Reading a nanobody's interface with a MORN repeat protein

The surface this nanobody covers is made mostly of beta strands, with aromatic and aliphatic side chains set among charged ones, many of them glutamates. It belongs to a MORN repeat variant from Flavobacteriaceae. All structures and binding effects here are predicted by a model, and none is an experimental finding.

Target sequence: MSYKKALLLVLILFLIGCKSKPTNQTINKKKEGLWITESTIDRTKYKFVERYKNNIPVKTWKEFINDKLYKRETYKSDVCKVKYLHSNGKRQSKGITRLEVTTKESHWFYTGRWKFYSDEGKLIKTKNYKNGELLSEENIN

Starting nanobody (VHH) sequence: QLQLVESGGGLVQAGGSMRLSCAASRNVRFFIVGWHRQAPGKQRELVAKIDRRVITYADSVKGRFTISRDNTKNTVYLQMNSLKVEDTAVYYCAAQVPLSDKYYWGQGTQVTVSS

Backbone model:
Amino acid sequence: MSYKKALLLVLILFLIGCKSKPTNQTINKKKEGLWITESTIDRTKYKFVERYKNNIPVKTWKEFINDKLYKRETYKSDVCKVKYLHSNGKRQSKGITRLEVTTKESHWFYTGRWKFYSDEGKLIKTKNYKNGELLSEENIN
Amino acid sequence: QLQLVESGGGLVQAGGSMRLSCAASRNVRFFIVGWHRQAPGKQRELVAKIDRRVITYADSVKGRFTISRDNTKNTVYLQMNSLKVEDTAVYYCAAQVPLSDKYYWGQGTQVTVSS
Repeated sequence: MSYKKALLLVLILFLIGCKSKPTNQTINKKKEGLWITESTIDRTKYKFVERYKNNIPVKTWKEFINDKLYKRETYKSDVCKVKYLHSNGKRQSKGITRLEVTTKESHWFYTGRWKFYSDEGKLIKTKNYKNGELLSEENIN
Repeated sequence: QLQLVESGGGLVQAGGSMRLSCAASRNVRFFIVGWHRQAPGKQRELVAKIDRRVITYADSVKGRFTISRDNTKNTVYLQMNSLKVEDTAVYYCAAQVPLSDKYYWGQGTQVTVSS
């Protein structure tokens, strides 16, 4: 194989890797890559931007209500950092969810300390979860 | 604009299993879907719900009940195993509009667990 043919092959492989991938695709019956879905319910528009690898949620997910960012999720292995936003763009709440995997099923659940903020940015409430169960709730005065 | 119809209830012996189904008149992928129950003389309580990928169970049913949905059939399921007499109630399917206090309810299906 000549040097020019080998270089061309490397460039072709590079270009294949740089091409944008299709949205809403399924490979071997599993979601892969960028998924965008929209719906309108009672005149409210919802938009979901999701990323998958082999059906597994990865990277940053976003939810929009009437074109405003409402929710951001960041997936890292079996942990997801979650942030909700007020309509004015200030944080509304934040916390984590975790993946529980058993021999029969898997699902995500709320866990840890969740913090809630007023639309002026003040911490107003915390909720403590364990394995999806709300254990306590504290209002901050 | 969303109708929910439960099925699968009935009489079952303690320790038995039962599967409830909730048929939705449209796709419920964007709703918070779940099951609630109301025993005689008690308030309606959450049994299980699906909020996107996050599932929540009442402590009294965790490990015994499994909620799921099939978006291709617009159907939500509740698999109930190891049933107890205290699980006797009318079970209601619910769908909540996100960021709203608006709920759609089914008519309910009776589940009776005999000892």

Numbering runs sequentially along each chain rather than following an antibody scheme. Residues belong to the binder unless marked as the target's. All three binding loops, CDR1, CDR2 and CDR3, reach the target. Each mutant is made from and compared with the current lead, which at first is the starting nanobody.

1. What do V54I and T56E, both in CDR2, do together? Prediction: The modelled interaction gets weaker, and the starting design stays. V54 rests against target T97, W108, F109 and Y110, while the larger isoleucine keeps all but F109. T56 only grazes target Y110 and G132, whereas glutamate packs against Y110. Nearby, R53 loses its salt bridge to target E73 and its hydrogen bond and packing with target Y75, which may account for the cost.

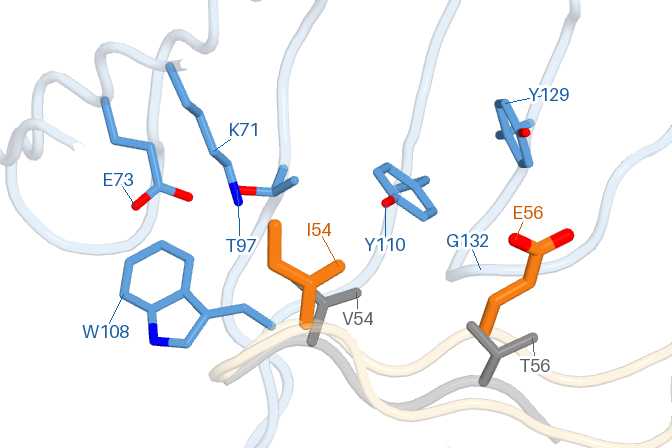
V54I and T56E near target T97, W108 and Y110, with old side chains gray, new ones orange and target residues blue. In every panel, a dashed line is a polar contact in that particular model; the text follows the consensus of the predictions, so the two can differ.

2. How does T56E fare alone? Prediction: It is disfavored by the calculation and is not kept. Like threonine, the glutamate only brushes target Y110 and G132. R53 again lets go of target E73 and Y75, so that disturbance does not require a mutation at position 54.

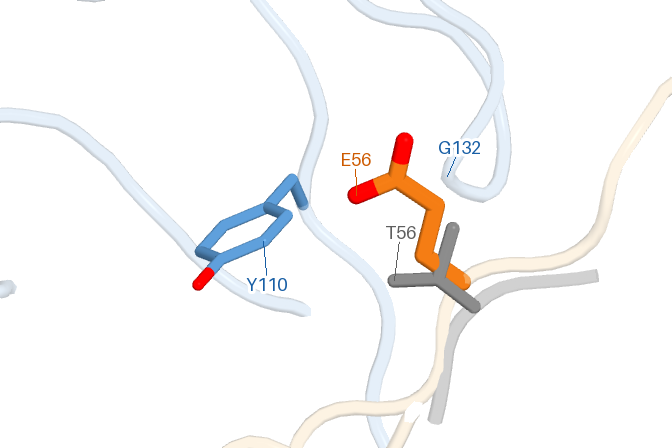
T56E beside target Y110 and G132.

3. What if T56E is paired with R29I in CDR1? Prediction: This mutant is a better predicted binder and becomes the current lead, carrying both mutations. R29 forms a salt bridge with target E50 but also lies near the positive target K31. Isoleucine has neither interaction and lightly touches target F48. E56 now packs against target Y110, V97 gains target Y46, and P98 shifts from that tyrosine to target Y70, although R53 loses its salt bridge. Since T56E alone is unfavorable, the gain points to R29I, perhaps through relief of charge repulsion.

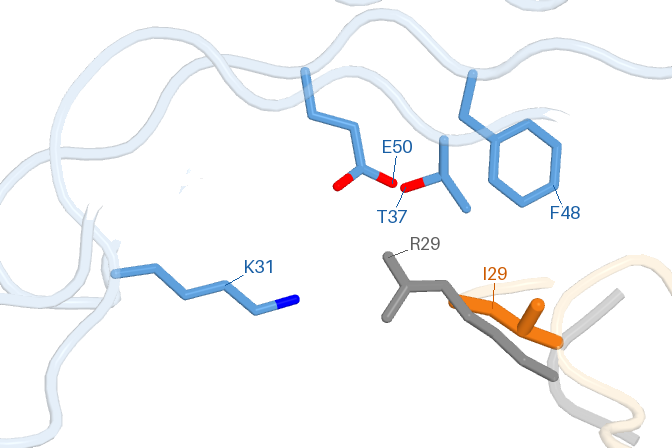
R29I with target K31, T37, F48 and E50.

4. What follows from R26G in CDR1 with R53E in CDR2? Prediction: Predicted binding is much weaker, so both are dropped. Glycine gives up the hydrogen bond from R26 to target S39. E53 still lies against target P57, W61 and W108 and adds a backbone hydrogen bond to the last, but R52 loses its packing with target E63. Removing positive charges and adding a negative one plausibly suits this glutamate-rich surface poorly, though the two mutations cannot be separated.

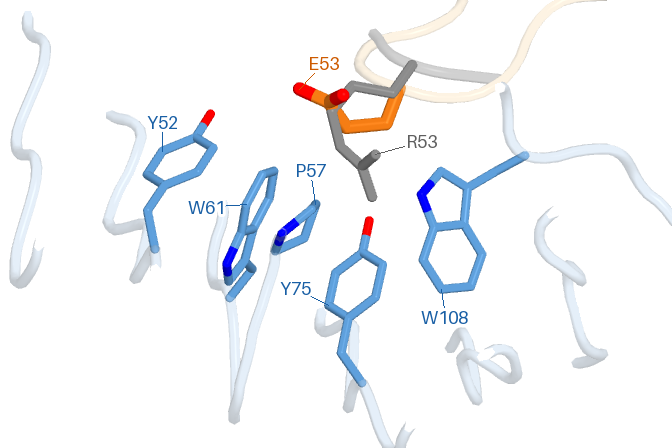
R53E among target P57, W61, Y75 and W108.

5. How does the model respond to K102H in CDR3? Prediction: The modelled interaction gets much weaker, and lysine stays. K102 forms a salt bridge with target D42, while histidine, shorter and mostly uncharged, finds no lasting partner. Losing that ion pair is the likely cause, and new contacts from E56 to target Y129 and from Y57 to target G132 do not compensate.

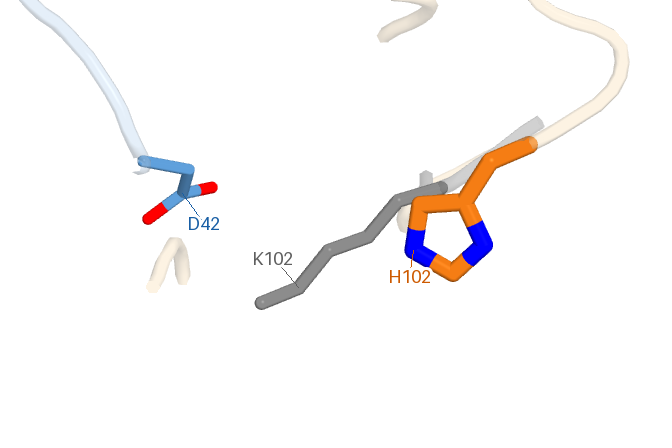
K102H and target D42.

6. What is the effect of F31Y in CDR1 plus I55V in CDR2? Prediction: The pair gives a poorer predicted binder and is set aside. Either ring at position 31 meets target I41. V55 keeps the isoleucine's contact with target H107 and its backbone hydrogen bond to target W108, and adds target F109. Elsewhere, V97 loses target Y46. These contacts do not reveal which mutation is responsible.

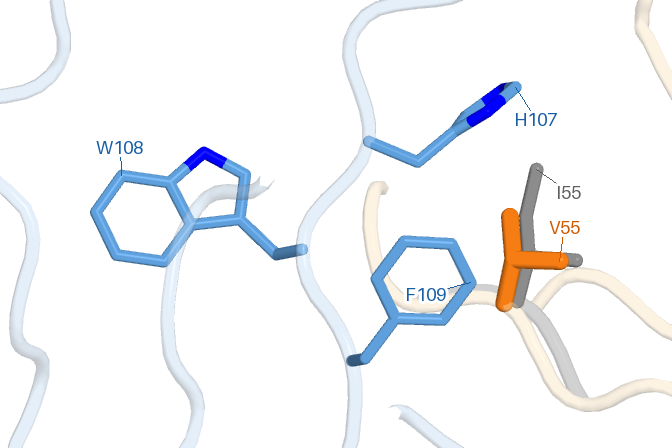
I55V beside target H107, W108 and F109.

7. What does P98A do in CDR3? Prediction: The calculation strongly disfavors it, and proline remains. Both residues pack against target Y70, so the contacts do not explain the drop. Proline restricts backbone motion, and one possibility is that it holds CDR3 in a shape that fits the target.

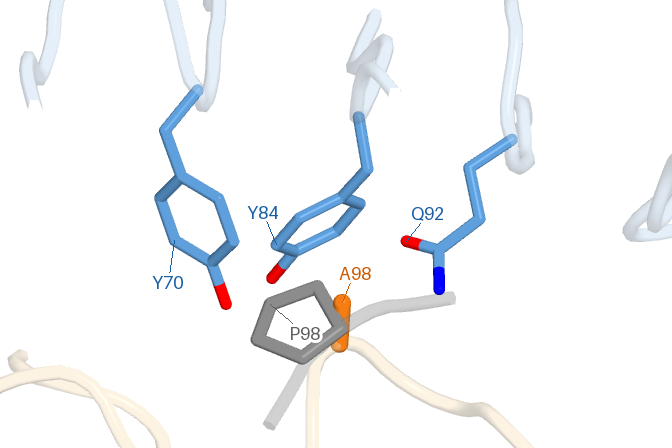
P98A near target Y70, Y84 and Q92, with the old binder laid onto the new pose.

8. What happens with I55V by itself? Prediction: Predicted binding is stronger, and I55V joins the current lead. Valine again retains target H107 and the backbone bond to target W108 while gaining target F109, and framework T66 now meets target E105. The smaller beta-branched side chain may fit this strand pairing more comfortably. Mutant 6 differs from this one only by F31Y, which marks the tyrosine as the liability there.

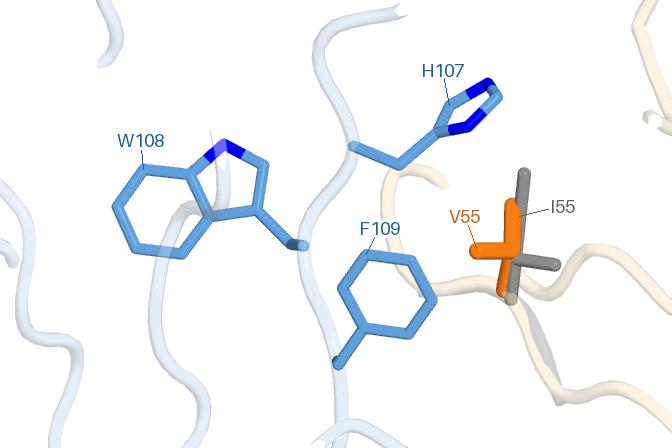
I55V with target H107, W108 and F109.

9. How do F30W in CDR1 and L99N in CDR3 compare with the current lead? Prediction: The modelled interaction weakens, and neither is retained. F30 spreads across target T37, E38, S39, I41, Y46, K47 and F48, of which tryptophan loses T37 and K47. Asparagine gives up the leucine's contact with target I65, stays against target Y70, and adds hydrogen bonds with target Y70 and Q92. V97 also comes away from target I41 and Y46. The new polar contacts apparently cannot repay the lost packing.

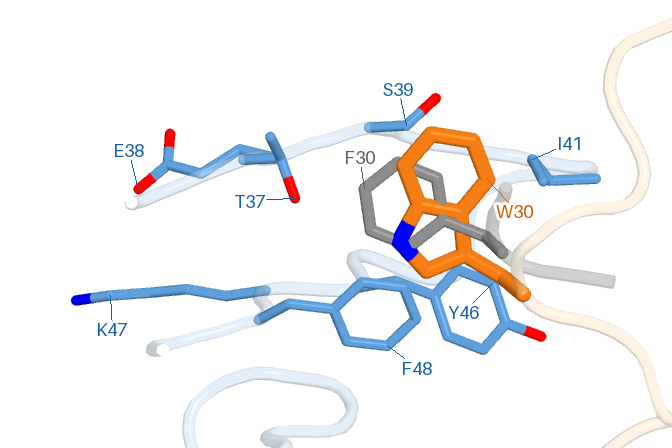
F30W by target T37, S39, I41, Y46 and F48.

10. What comes of R52I and Y57G, both in CDR2? Prediction: This is a far poorer predicted binder, and the current lead stands. In the lead, R52 lies against target F48 and forms a salt bridge with target E50, while Y57 hydrogen bonds to target E105 and rests on target F109. The mutant cannot be placed reliably, so its contacts are unknown. Chemically, isoleucine cannot supply the charge, nor glycine the ring and hydroxyl.

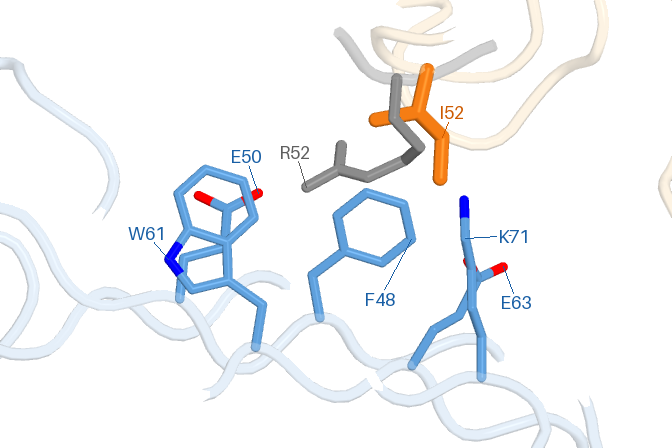
R52I with target F48, E50, W61 and E63.

11. What about V54T in CDR2 with V97L in CDR3? Prediction: Predicted binding is weaker, and the pair is left behind. Of the valine's partners, target T97, W108, F109 and Y110, threonine keeps only Y110. Position 97 touches target I41 and Y46 as either valine or leucine. A hydroxyl in the largely aromatic patch around position 54 is the more visible suspect, though this mutant alone cannot establish that.

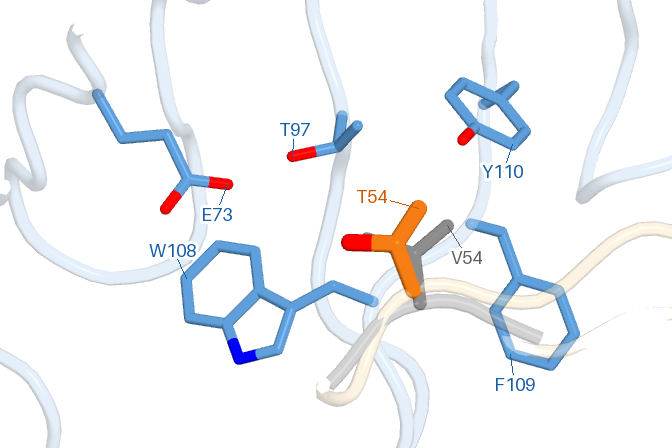
V54T near target T97, W108, F109 and Y110.

12. How does V97L fare alongside R53H in CDR2? Prediction: The modelled interaction is essentially unchanged, so the current lead is kept. Histidine preserves packing with target W61 and W108, loses target P57 and the backbone bond to target W108, and gains a hydrogen bond to target Y75. L97 keeps the valine's partners. D51 gains a salt bridge to target K71 as R26 loses its bond to target S39, so gains and losses may cancel.

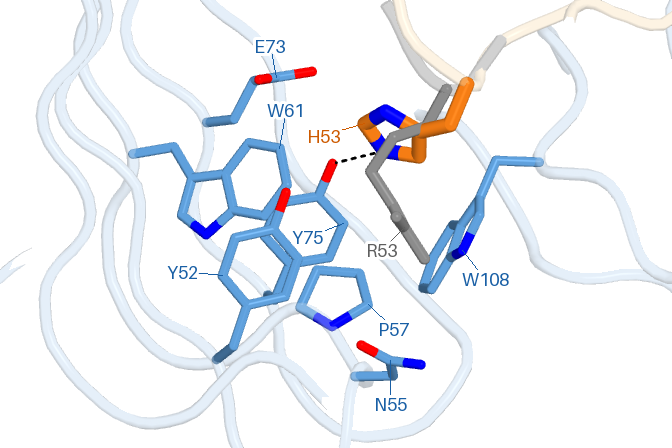
R53H among target P57, W61, Y75 and W108.

13. What results from F30G in CDR1 and P98S in CDR3? Prediction: The mutant is heavily disfavored by the calculation and is discarded. The broad footprint of F30 shrinks to glancing contact with target F48 and E63, and V97 loses target I41. Serine still meets target Y70 but, like alanine earlier, lacks proline's rigidity. Both mutations could contribute.

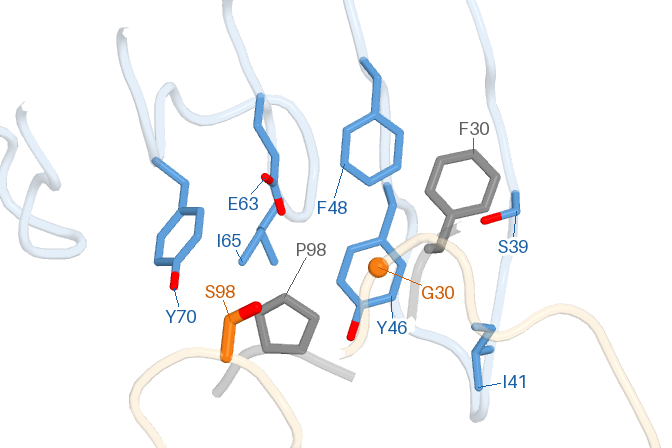
F30G and P98S with target I41, Y46, F48, E63 and Y70.

14. What happens when F31Y is combined with D51E in CDR2? Prediction: Expected binding is weaker, and neither mutation carries forward. Y31 keeps the contact with target I41. D51 only skims target K71 and Y84, whereas the longer glutamate brings its negative charge near target E63. Repulsion is plausible, but F31Y is already unfavorable in mutant 6, so the share due to D51E is uncertain.

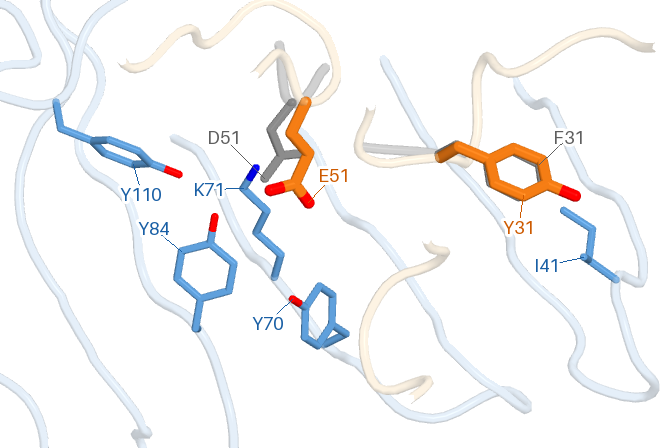
D51E and F31Y with target I41, K71, Y84 and Y110.

15. How do the adjacent CDR2 mutations R53Y and V54N fare? Prediction: The modelled interaction becomes far weaker, leaving the current lead in place. R53 and V54 together cover target P57, W61, T97 and W108 through Y110. The model finds no trustworthy placement for the mutant, so new contacts cannot be read. A polar residue at 54 may again be unsuitable, and the bulky tyrosine may add to the problem.

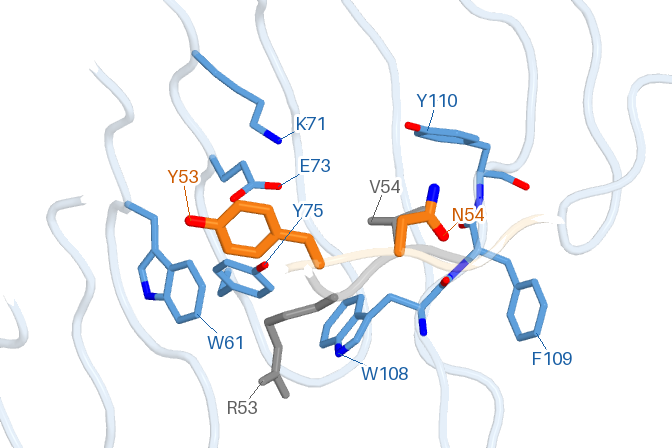
R53Y and V54N near target W61, W108 and Y110, with the mutant laid onto the earlier design's pose.

16. What do V54I and V97L give together? Prediction: The calculation favors this mutant, which becomes the current lead. I54 packs against target T97, W108 and Y110, giving up target F109, and L97 stays against target I41 and Y46. R26 loses its hydrogen bond to target S39, so the contacts offer no clear reason for the gain. Mutant 11 differs only at position 54, showing that isoleucine is preferred to threonine, probably for its hydrophobicity. Yet V54I also appears in the disfavored mutant 1, and the gain over the two valines belongs to the pair.

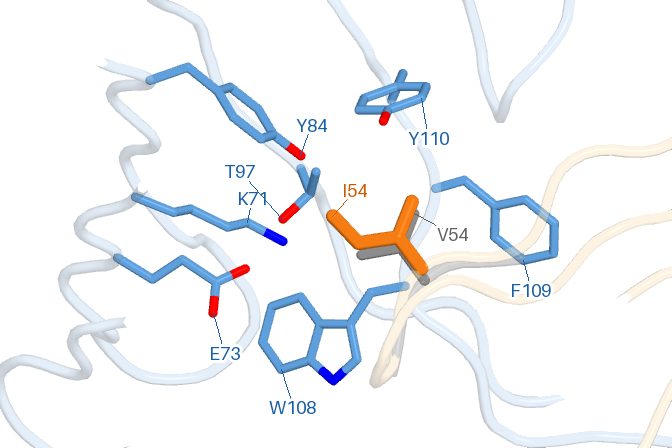
V54I beside target T97, W108, F109 and Y110.

17. What does V33M do in CDR1? Prediction: Predicted binding stays about the same, and valine is retained. Neither side chain makes lasting contact with the target, which probably explains the indifference.

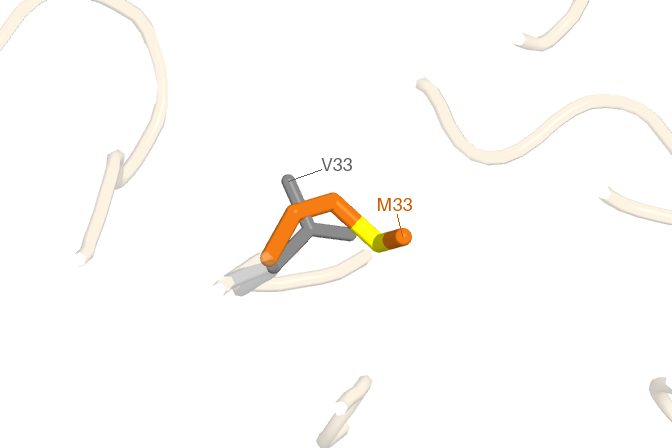
V33M, with no target residue close enough to be drawn.

The best design overall is mutant 16, which carries R29I, V54I, I55V, T56E and V97L. It is a far better predicted binder than the starting nanobody, and its interface is modelled with confidence.

Final sequence: QLQLVESGGGLVQAGGSMRLSCAASRNVIFFIVGWHRQAPGKQRELVAKIDRRIVEYADSVKGRFTISRDNTKNTVYLQMNSLKVEDTAVYYCAAQLPLSDKYYWGQGTQVTVSS

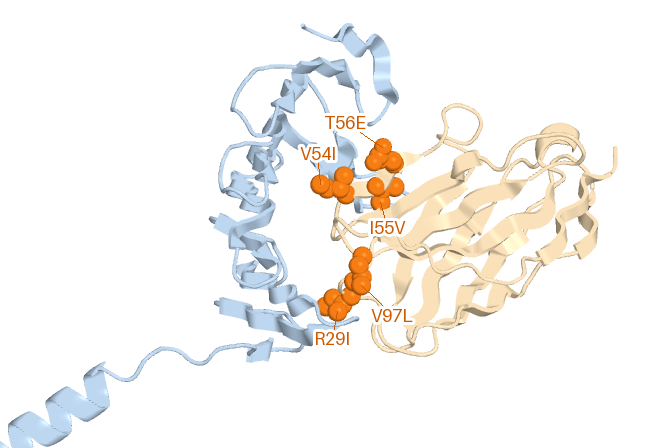
The whole final complex, with the target pale blue, the binder pale orange and side chains that differ from the start as orange spheres.

What does this target want from a binder? In CDR1, the predictions favor phenylalanine at 30, spread over the patch around target Y46 and F48, and phenylalanine over tyrosine at 31, against target I41. At 29 they prefer isoleucine to an arginine near target K31, even at the price of a salt bridge.

In CDR2, the favored design pairs R52 with target E50 and E63 and lays R53 against target W61 and W108, where histidine is tolerated alongside V97L. Branched hydrophobic residues suit the next positions: isoleucine or valine at 54, and valine at 55, whose backbone bonds to target W108. Y57 reaches target E105 and F109. E56 is carried along without evidence that it helps.

In CDR3, the predictions favor L97 against target I41 and Y46, proline at 98, and L99 against target I65 and Y70. Lysine is strongly preferred to histidine at 102, although in the final model it is Y104 that bonds to target D42.

The calculations argue against replacing P98 or adding a hydroxyl at 31. With less certainty, because these mutations come in pairs, they also discourage resizing F30, placing polar residues at 54 or 99, putting glutamate at 51 or 53, and stripping R52 and Y57 of their charge and ring.